The target, a ChrR-like cupin domain-containing protein from Actinomycetota: MATMPEDATRVYTSHEKPWLPVPMVPKGEAWIKVIIVDEERKCVVFKFRFSPDSELVPHTHECHAVAYTISGEWEYEGLTLPEGAVAYEPVHSTHTPSSKPGSELAVVLTSESDRFLINHMPDGTDIEFDLEFFKQMAAIETAEDLEKLVEQVQAQS

The starting antibody Fv: VH: QVQLVQSGAEVKKPGASVKVSCKASGYDFTDYYIHWVRQAPGQGLEWMGRILPDDGLTKYAPRLQDRVTMTRDTSTSTVYMELSSLRSEDTAVYYCARSMFVLYYLNYWGQGTTVTVSS VL: DVVMTQSPLSLPVTLGQPASISCKSSQSPKYSLWIYYFNWFQQRPGQSPRRLIYEAFNRASGVPDRFSGSGSGTDFTLKISRVEAEDVGVYYCMQMYKLLVTFGQGTRLEIK

Predicted complex (target, then binder):
């Protein structure tokens, strides 16, 4: 039988997908748009957006990350990342990102496992963004899809 | 700078309808929910519902769903809340508030609109 | 369906002393990823409500560090470590469950 098209180059466009809100933002707001989730290779590609005057909670990488600054400027630990900057963020690094003017990033995460990011909440608890999290975000195509997901999760508790 | 500016005070008779507007500025109007919350004199806050201006998707409090309608006009960045079949107990200050999509943080509030229902 | 019960409903406090406000929910605002939510609001006399705490324990921008939130399960607490005159007002807890919002009854904080 002929090889199926899944071996071919695939092009993903993201403009039609909604920006999804990121919780755990102590100051300002943030959004995520998941573009690619490669389960086999443990690779995730997404766009991330900071509002002006935003700060995230600290997070620790259980993955390697490459972040390209599409627009604006963001910073962490004394490093300033302006438009066009490329950050390489190794496994086990911990960052507390912020953005004064606001910014938008393209991010590639690669992991040896299903673990990617550990968010450290102010009360001392940790919340993980793992492979399942990214798969769920990638499946959301409309505002209504996200609303249904929220209802389903709360009904199953 | 995010601003929510509401229409002025209204005086209505029982059985009438009222339509309150909330004009948004300083952000991308279609990307955020607008909620409506009312407060009767001397009482607490009561959530009425919300709308996503992008597609007009609404969710209403079950207690009010038969009488409330929320709409938007994206060309003027304005949300409207209409409450029909007014009763004296609908006398309240009506607030609009903005939240992130799905995350109901309600971090920006309008100045409030007083609606008085009396015979 | 969700019932939010605040206590006390009236809270007279001496300036400089701590204050504590409890909120209990009939339905857990269970945190799962990012789709579940509990807040505290302050309403000063004659003003619109103002967000103090989001996701149960995170201070909103511009909120003094004397305010803190805590809790788990269905039981949540707002604390003010040292009450100031500007803290007079009504405090509300709020929960979203299945896309519906419920506020607590409010706690009126006054200086005695």
């Amino acid at each position: 039988m002929a090889t199926m098209p899944e071996d071919a180059t695939r092009v993903y466009t993201s403009h039609e997908k909604p920006w999804l809100p990121v919780p755990m933002v102590p100051k300002g707001e943030a959004w995520i748009k998941v573009i690619i989730v490669d389960e086999e290779r443990k690779c995730v590609v997404f766009k991330f957006r900071f509002s002006p005057d935003s700060e995230l909670v600290p997070h620790t990488h259980e993955c390697h990350a490459v972040a390209y600054t599409i627009s604006g400027e963001w910073e962490y630990e004394g490093l300033t990342l302006p438009e066009g900057a490329v950050a390489y963020e190794p496994v086990h690094s911990t960052h507390t990102p912020s953005s004064k003017p606001g910014s938008e990033l393209a991010v590639v995460l690669t992991s040896e496992s299903d673990r990617f990011l550990i968010n450290h909440m102010p009360d001392g608890t940790d919340i993980e963004f793992d492979l399942e999290f990214f798969k769920q975000m990638a499946a959301i195509e409309t505002a209504e899809d996200l609303e249904k997901l929220v209802e389903q999760v709360q009904a199953q508790s | 700078q995010v601003q929510l500016v509401q229409s002025g005070a209204e005086v209505k008779k029982p059985g009438a309808s009222v339509k309150v507007s909330c004009k948004a500025s300083g952000y991308d109007f279609t990307d955020y929910y607008i909620h409506w919350v009312r407060q009767a004199p001397g009482q607490g806050l009561e959530w009425m519902g919300r709308i996503l201006p992008d597609d007009g998707l609404t969710k209403y409090a079950p207690r009010l769903q038969d009488r409330v309608t929320m709409t938007r006009d994206t060309s003027t960045s304005t949300v409207y809340m209409e409450l029909s079949s007014l009763r004296s107990e609908d006398t309240a200050v009506y607030y609009c508030a903005r939240s992130m999509f799905v995350l109901y943080y309600l971090n920006y509030w309008g100045q409030g609109t007083t609606v008085t229902v009396s015979s | 369906d969700v019932v939010m019960t605040q206590s006390p409903l009236s809270l007279p406090v001496t300036l400089g002393q701590p204050a504590s406000i409890s909120c209990k929910s009939s339905q857990s605002p269970k945190y799962s990823l990012w789709i579940y939510y509990f807040n505290w609001f302050q309403q000063r006399p004659g003003q619109s409500p103002r967000r103090l705490i989001y996701e149960a324990f995170n201070r909103a921008s511009g909120v003094p560090d004397r305010f803190s939130g805590s809790g788990s399960g269905t039981d949540f607490t707002l604390k003010i470590s040292r009450v100031e005159a500007e803290d007079v007002g009504v405090y509300y807890c709020m929960q979203m469950y299945k896309l519906l919002v419920t506020f607590g009854q409010g706690t009126r904080l006054e200086i005695k």

The site on the target spans a proline-rich stretch from P21 to W31, a patch around V57 and M121 to I127, and a helical face carrying A143, L146, E147, V150 and Q154. All structures and binding outcomes here are computational estimates, and none has been measured. Numbering is sequential along each chain, and binder residues are marked VH or VL.

## Mutant 1: VL 58

The mutation is N to F at VL position 58, in CDR-L2. The starting design has no reliable placement, so the asparagine's contacts are unknown. Compared with the start, this mutation produces tighter predicted binding. VL F58 rests against target M24, P26, V57, M121 and P122, a nonpolar patch that probably suits a ring better than a small amide. This mutant becomes the parent sequence.

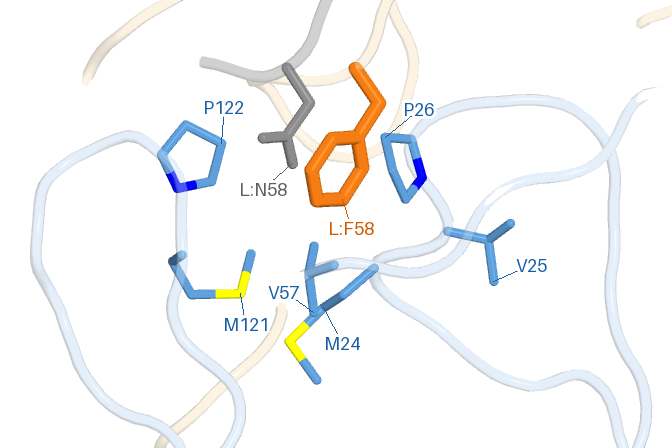
N to F at VL position 58, with the old side chain gray, the new one orange, and target M24, V25, P26, V57, M121 and P122 blue. Only one of the repeated predictions is pictured each time, with dashes for its possible hydrogen bonds; the description keeps to bonds found in a majority of the models.

## Mutant 2: VH 33 and VL 34

Y to G at VH position 33 removes a hydrogen bond partner of target E147, while W to Y at VL position 34 shrinks a ring lying against target M24, I127 and F133. The resulting complex is likely far looser than with the parent sequence, which stays. No dependable pose emerges. The lost hydrogen bond may matter, but neither mutation is isolated.

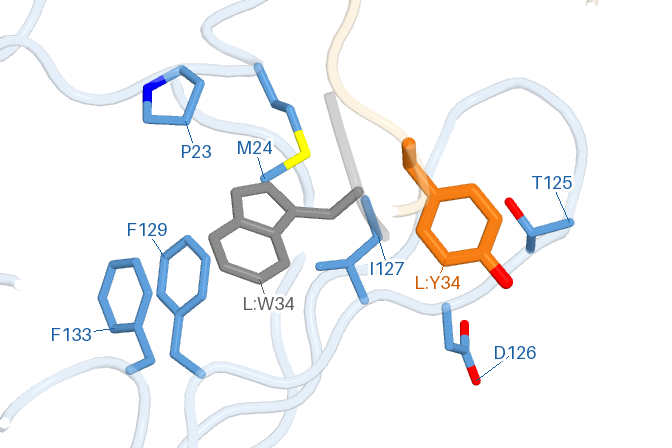
W to Y at VL position 34, with target P23, M24, I127 and F133.

## Mutant 3: VL 55

E to Y at VL position 55 replaces a residue that touches target P23 and M24 and hydrogen bonds to the M24 backbone. Per the model, this probably impairs recognition severely, and it is dropped. The binder cannot be placed with confidence. Tyrosine may be too bulky here, or unable to reproduce the backbone bond.

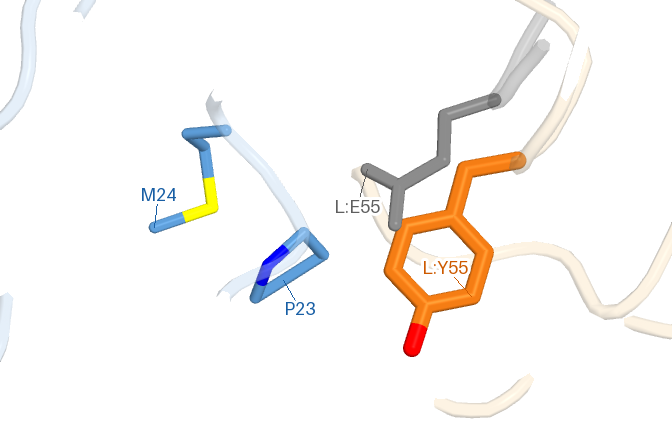
E to Y at VL position 55, with target P23 and M24.

## Mutant 4: VH 32 and 103

In VH, Y to F at position 32 accompanies L to T at position 103. The tyrosine grazes target E29 and W31, and the leucine sits against target P21. With both included, the binder is expected to fall far short of the parent sequence, so neither is kept. There is no trustworthy pose to inspect; losing either the hydroxyl or the nonpolar cover on the proline could be responsible.

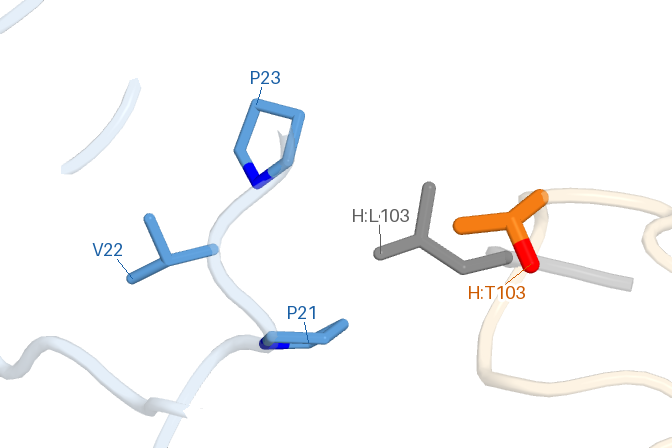
L to T at VH position 103, with target P21, V22 and P23.

## Mutant 5: VH 50 and VL 59, 96 and 97

R to Y at VH position 50 removes a salt bridge to target E147. In VL, R to E at position 59 alters a glancing contact with target P26, M to S at position 96 replaces a residue touching target V150 and bonding through its backbone to target Q154, and Y to N at position 97 takes a ring off Q154.

This mutant shows much poorer predicted binding and is set aside. It has no reliable pose. The missing salt bridge is one plausible cause among several.

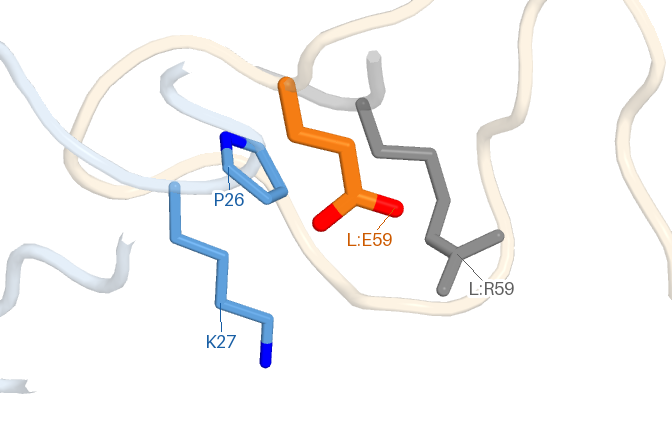
R to E at VL position 59, with target P26 and K27.

## Mutant 6: VH 101

F to L at VH position 101 changes a CDR-H3 residue touching target L20, P21, A143 and L146. Compared with the parent sequence, it produces much tighter predicted binding and is carried forward. Leucine keeps all those contacts except L20, while VL Y31 gains target Q154 and VL F57 gains target D123. A smaller hydrophobe between loop and helix may let the whole Fv seat better.

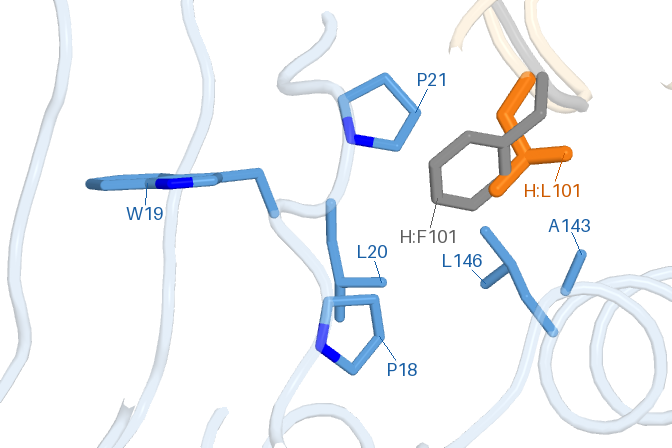
F to L at VH position 101, with target L20, P21, A143 and L146.

## Mutant 7: VH 52 and VL 34

L to Y at VH position 52 comes with W to G at VL position 34. The leucine skims target A143, and the tryptophan now lies against target P23. The modelled complex is likely tighter than with the parent sequence, and both mutations are kept.

VH Y52 settles onto target A143 and VL G34 only brushes target I127, while VH L57 leaves target E147 and VL Y31 leaves target Q154. Fuller packing or a freer CDR-L1 could explain the gain. The tryptophan appears dispensable, which casts suspicion on VH position 33 in mutant 2.

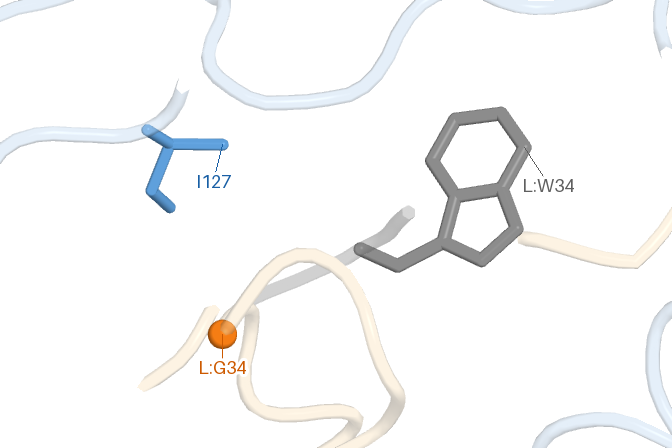
W to G at VL position 34, with target I127 and the old binder laid onto the new pose.

## Mutant 8: VH 100 and VL 29, 35 and 36

M to Q at VH position 100 changes a residue touching target P21, E29 and W31. VL carries P to Q at position 29, I to V at position 35 and Y to L at position 36. The proline grazes target Q154, the isoleucine meets target P23 and M24, and the tyrosine has no stable contact. Per the model, the set probably enhances recognition, and it joins the parent sequence.

VH Q100 retains target P21 and E29, VL V35 retains target P23, and the other two make no lasting contact. Among wider shifts, VL K30 reaches target S157, VL Y31 trades target V153 for M121, and VH K59 loses its salt bridge to target E151. Glutamine may suit its acidic neighbour, but no single mutation can take the credit.

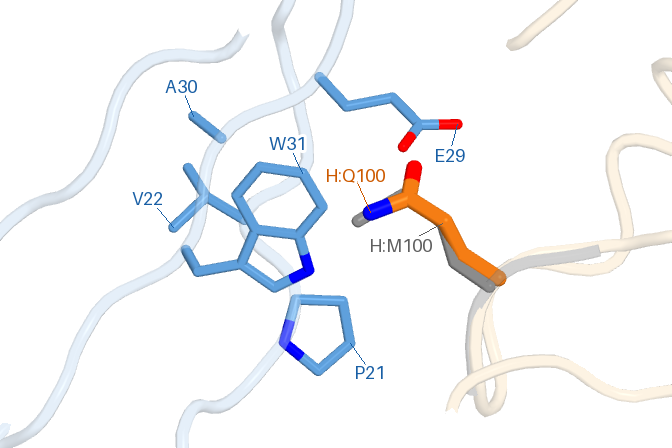
M to Q at VH position 100, with target P21, E29 and W31.

## Mutant 9: VH 105

Y to S at VH position 105 removes a ring in slight contact with target P23 and M24. With this mutation, the binder is expected to track the parent sequence closely, and it is not adopted. Serine has no stable contact, VH Y104 gains a hydrogen bond to target E147, and VH L101 loses target L146. The ring seems to contribute little.

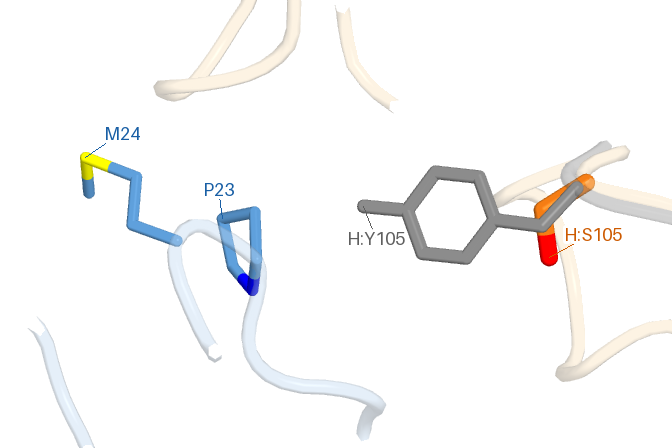
Y to S at VH position 105, with target P23 and M24.

## Mutant 10: VH 52

Y to W at VH position 52 enlarges the ring resting on target A143. The mutant shows essentially unchanged predicted binding, so tyrosine stays. Tryptophan meets the same alanine, whose small side chain probably offers little more to cover.

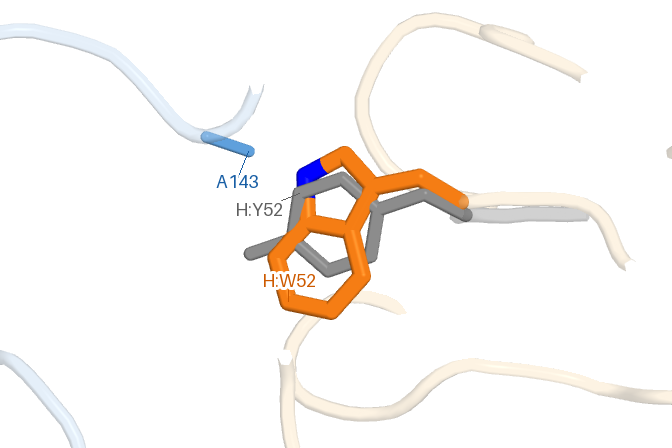
Y to W at VH position 52, with target A143.

## Mutant 11: VL 37 and 98

In VL, Y to F at position 37 pairs with K to N at position 98. The tyrosine touches target V150; the lysine touches target E151 and A155 and bonds through its backbone to target Q154. Compared with the parent sequence, the pair produces equivalent predicted binding and is not retained. Phenylalanine still meets V150, and asparagine keeps only the backbone bond, suggesting that the hydroxyl and the lysine side chain are expendable.

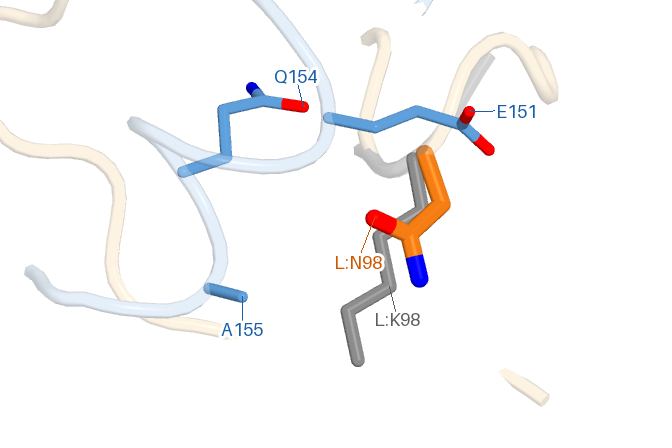
K to N at VL position 98, with target E151, Q154 and A155.

## Mutant 12: VL 58

F to Y at VL position 58 adds a hydroxyl to the ring against target M24, P26, V57, M121 and P122. The modelled complex is likely no different from that of the parent sequence, which stands. Tyrosine keeps every contact except M121, so the shared ring is probably what matters.

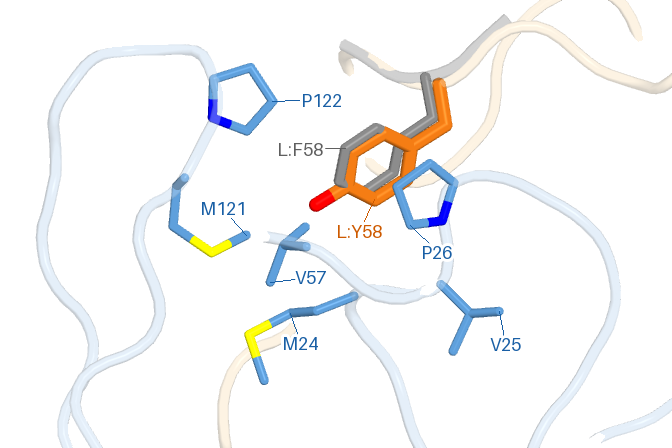
F to Y at VL position 58, with target M24, P26, V57, M121 and P122.

## Mutant 13: VL 97

Y to R at VL position 97 replaces a ring lying along target Q154. Per the model, this probably leaves recognition intact, and tyrosine remains. Arginine holds that contact and adds a hydrogen bond to the Q154 backbone. Losses may offset this: VL M96 no longer bonds to Q154, VL K30 leaves target S157, and VL K98 leaves target E151.

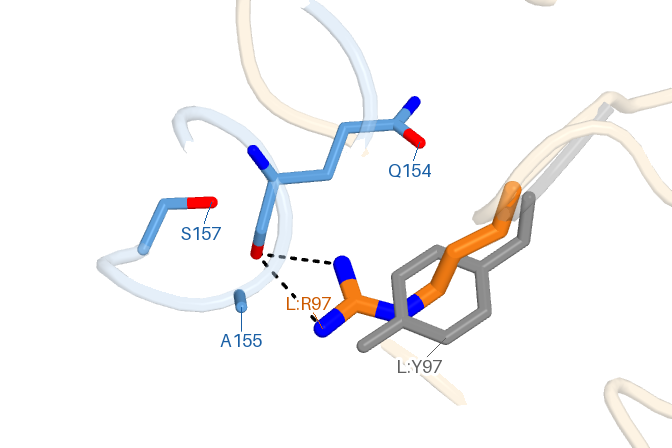
Y to R at VL position 97, with target Q154, A155 and S157.

## Mutant 14: VH 32 and 103, VL 31 and 33

In VH, Y to V at position 32 removes a hydrogen bond to target E29, and L to D at position 103 puts a charge where leucine covers target P21. In VL, Y to F at position 31 alters a ring on target M121, T125 and I127, and L to G at position 33 removes a side chain nestled among target M137, L149, V150 and V153. With these included, the binder is expected to underperform the parent sequence by a wide margin, and none is kept.

Both new VH residues disengage, VL F31 moves to target V153, and VL G33 merely grazes target I127. VH Q100 gains a hydrogen bond to target W31, but other contacts with target P26, P122 and L146 disappear. Lost hydrophobic packing is a likely cause, though individual effects are unresolved.

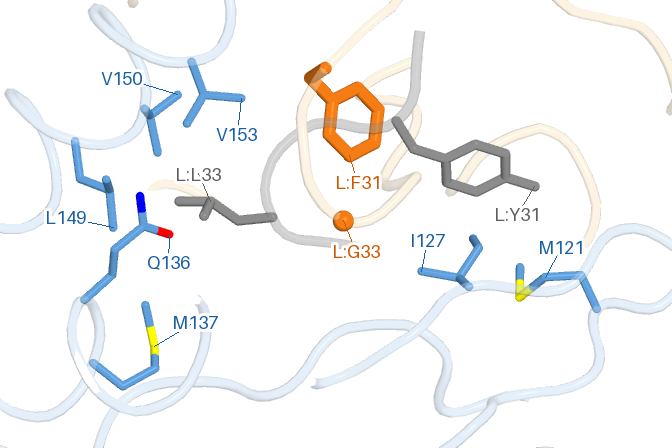
Y to F at VL position 31 and L to G at VL position 33, with target M121, I127, M137, L149, V150 and V153.

## Mutant 15: VH 100

Q to R at VH position 100 adds a positive charge to a position touching target P21 and E29. The mutant shows about the same predicted binding, so glutamine stays. Arginine keeps both contacts and bonds to the target A30 backbone, and VH L103 gains target P23. However, VH N107 loses its bond to target E29 and VL K98 leaves target E151, so the changes may cancel.

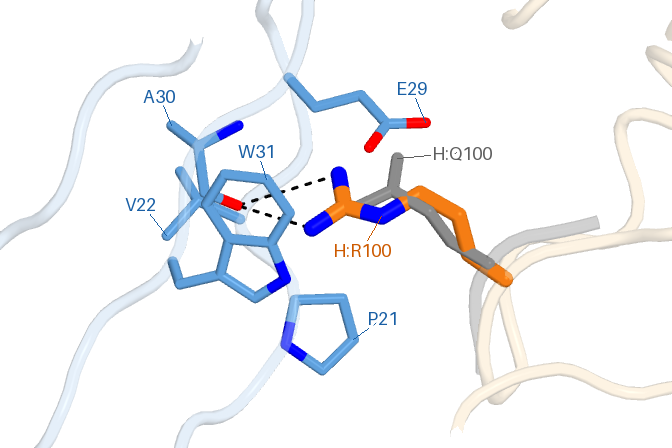
Q to R at VH position 100, with target P21, E29 and A30.

## What the target wants

The best design is mutant 8, predicted to bind far better than the start and with a confidently modelled interface: VH: QVQLVQSGAEVKKPGASVKVSCKASGYDFTDYYIHWVRQAPGQGLEWMGRIYPDDGLTKYAPRLQDRVTMTRDTSTSTVYMELSSLRSEDTAVYYCARSQLVLYYLNYWGQGTTVTVSS VL: DVVMTQSPLSLPVTLGQPASISCKSSQSQKYSLGVLYFNWFQQRPGQSPRRLIYEAFFRASGVPDRFSGSGSGTDFTLKISRVEAEDVGVYYCMQMYKLLVTFGQGTRLEIK

It carries VH Y52, Q100 and L101, and VL Q29, G34, V35, L36 and F58.

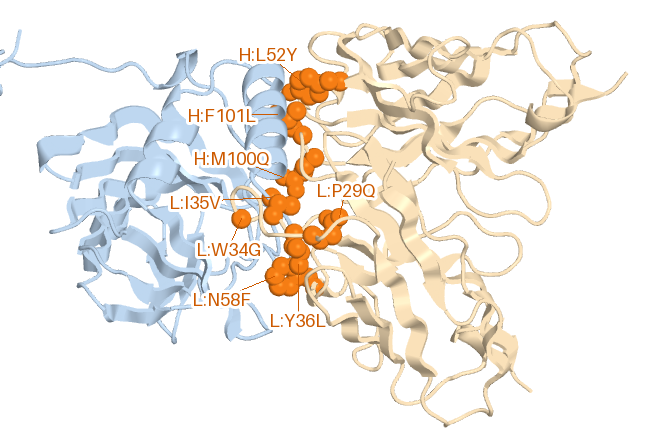
The final complex, with the target pale blue, the binder pale orange, and side chains that differ from the start as orange spheres.

The clearest preferences come from single mutations. The predictions favor F or Y at VL 58 on the patch around target M24 and P122, leucine over phenylalanine at VH 101 between target P21 and L146, and glutamate over tyrosine at VL 55 beside the target M24 backbone.

Less directly, they favor polar partners for the target's acids: VH Y33 and R50 for E147, and VH Y32 for E29, which also pairs with the untested VH R98. They likewise favor nonpolar bulk at VH L103 on target P21 and at VL L33 against the helices. Shrinking these leucines, making them polar or removing the acids' partners is best avoided, although that evidence comes from combined mutations.

The predictions tolerate Y or W at VH 52, Q or R at VH 100, and the substitutions tried in mutants 9, 11 and 13. At these positions, extra bulk or one more hydrogen bond brings no clear predicted gain.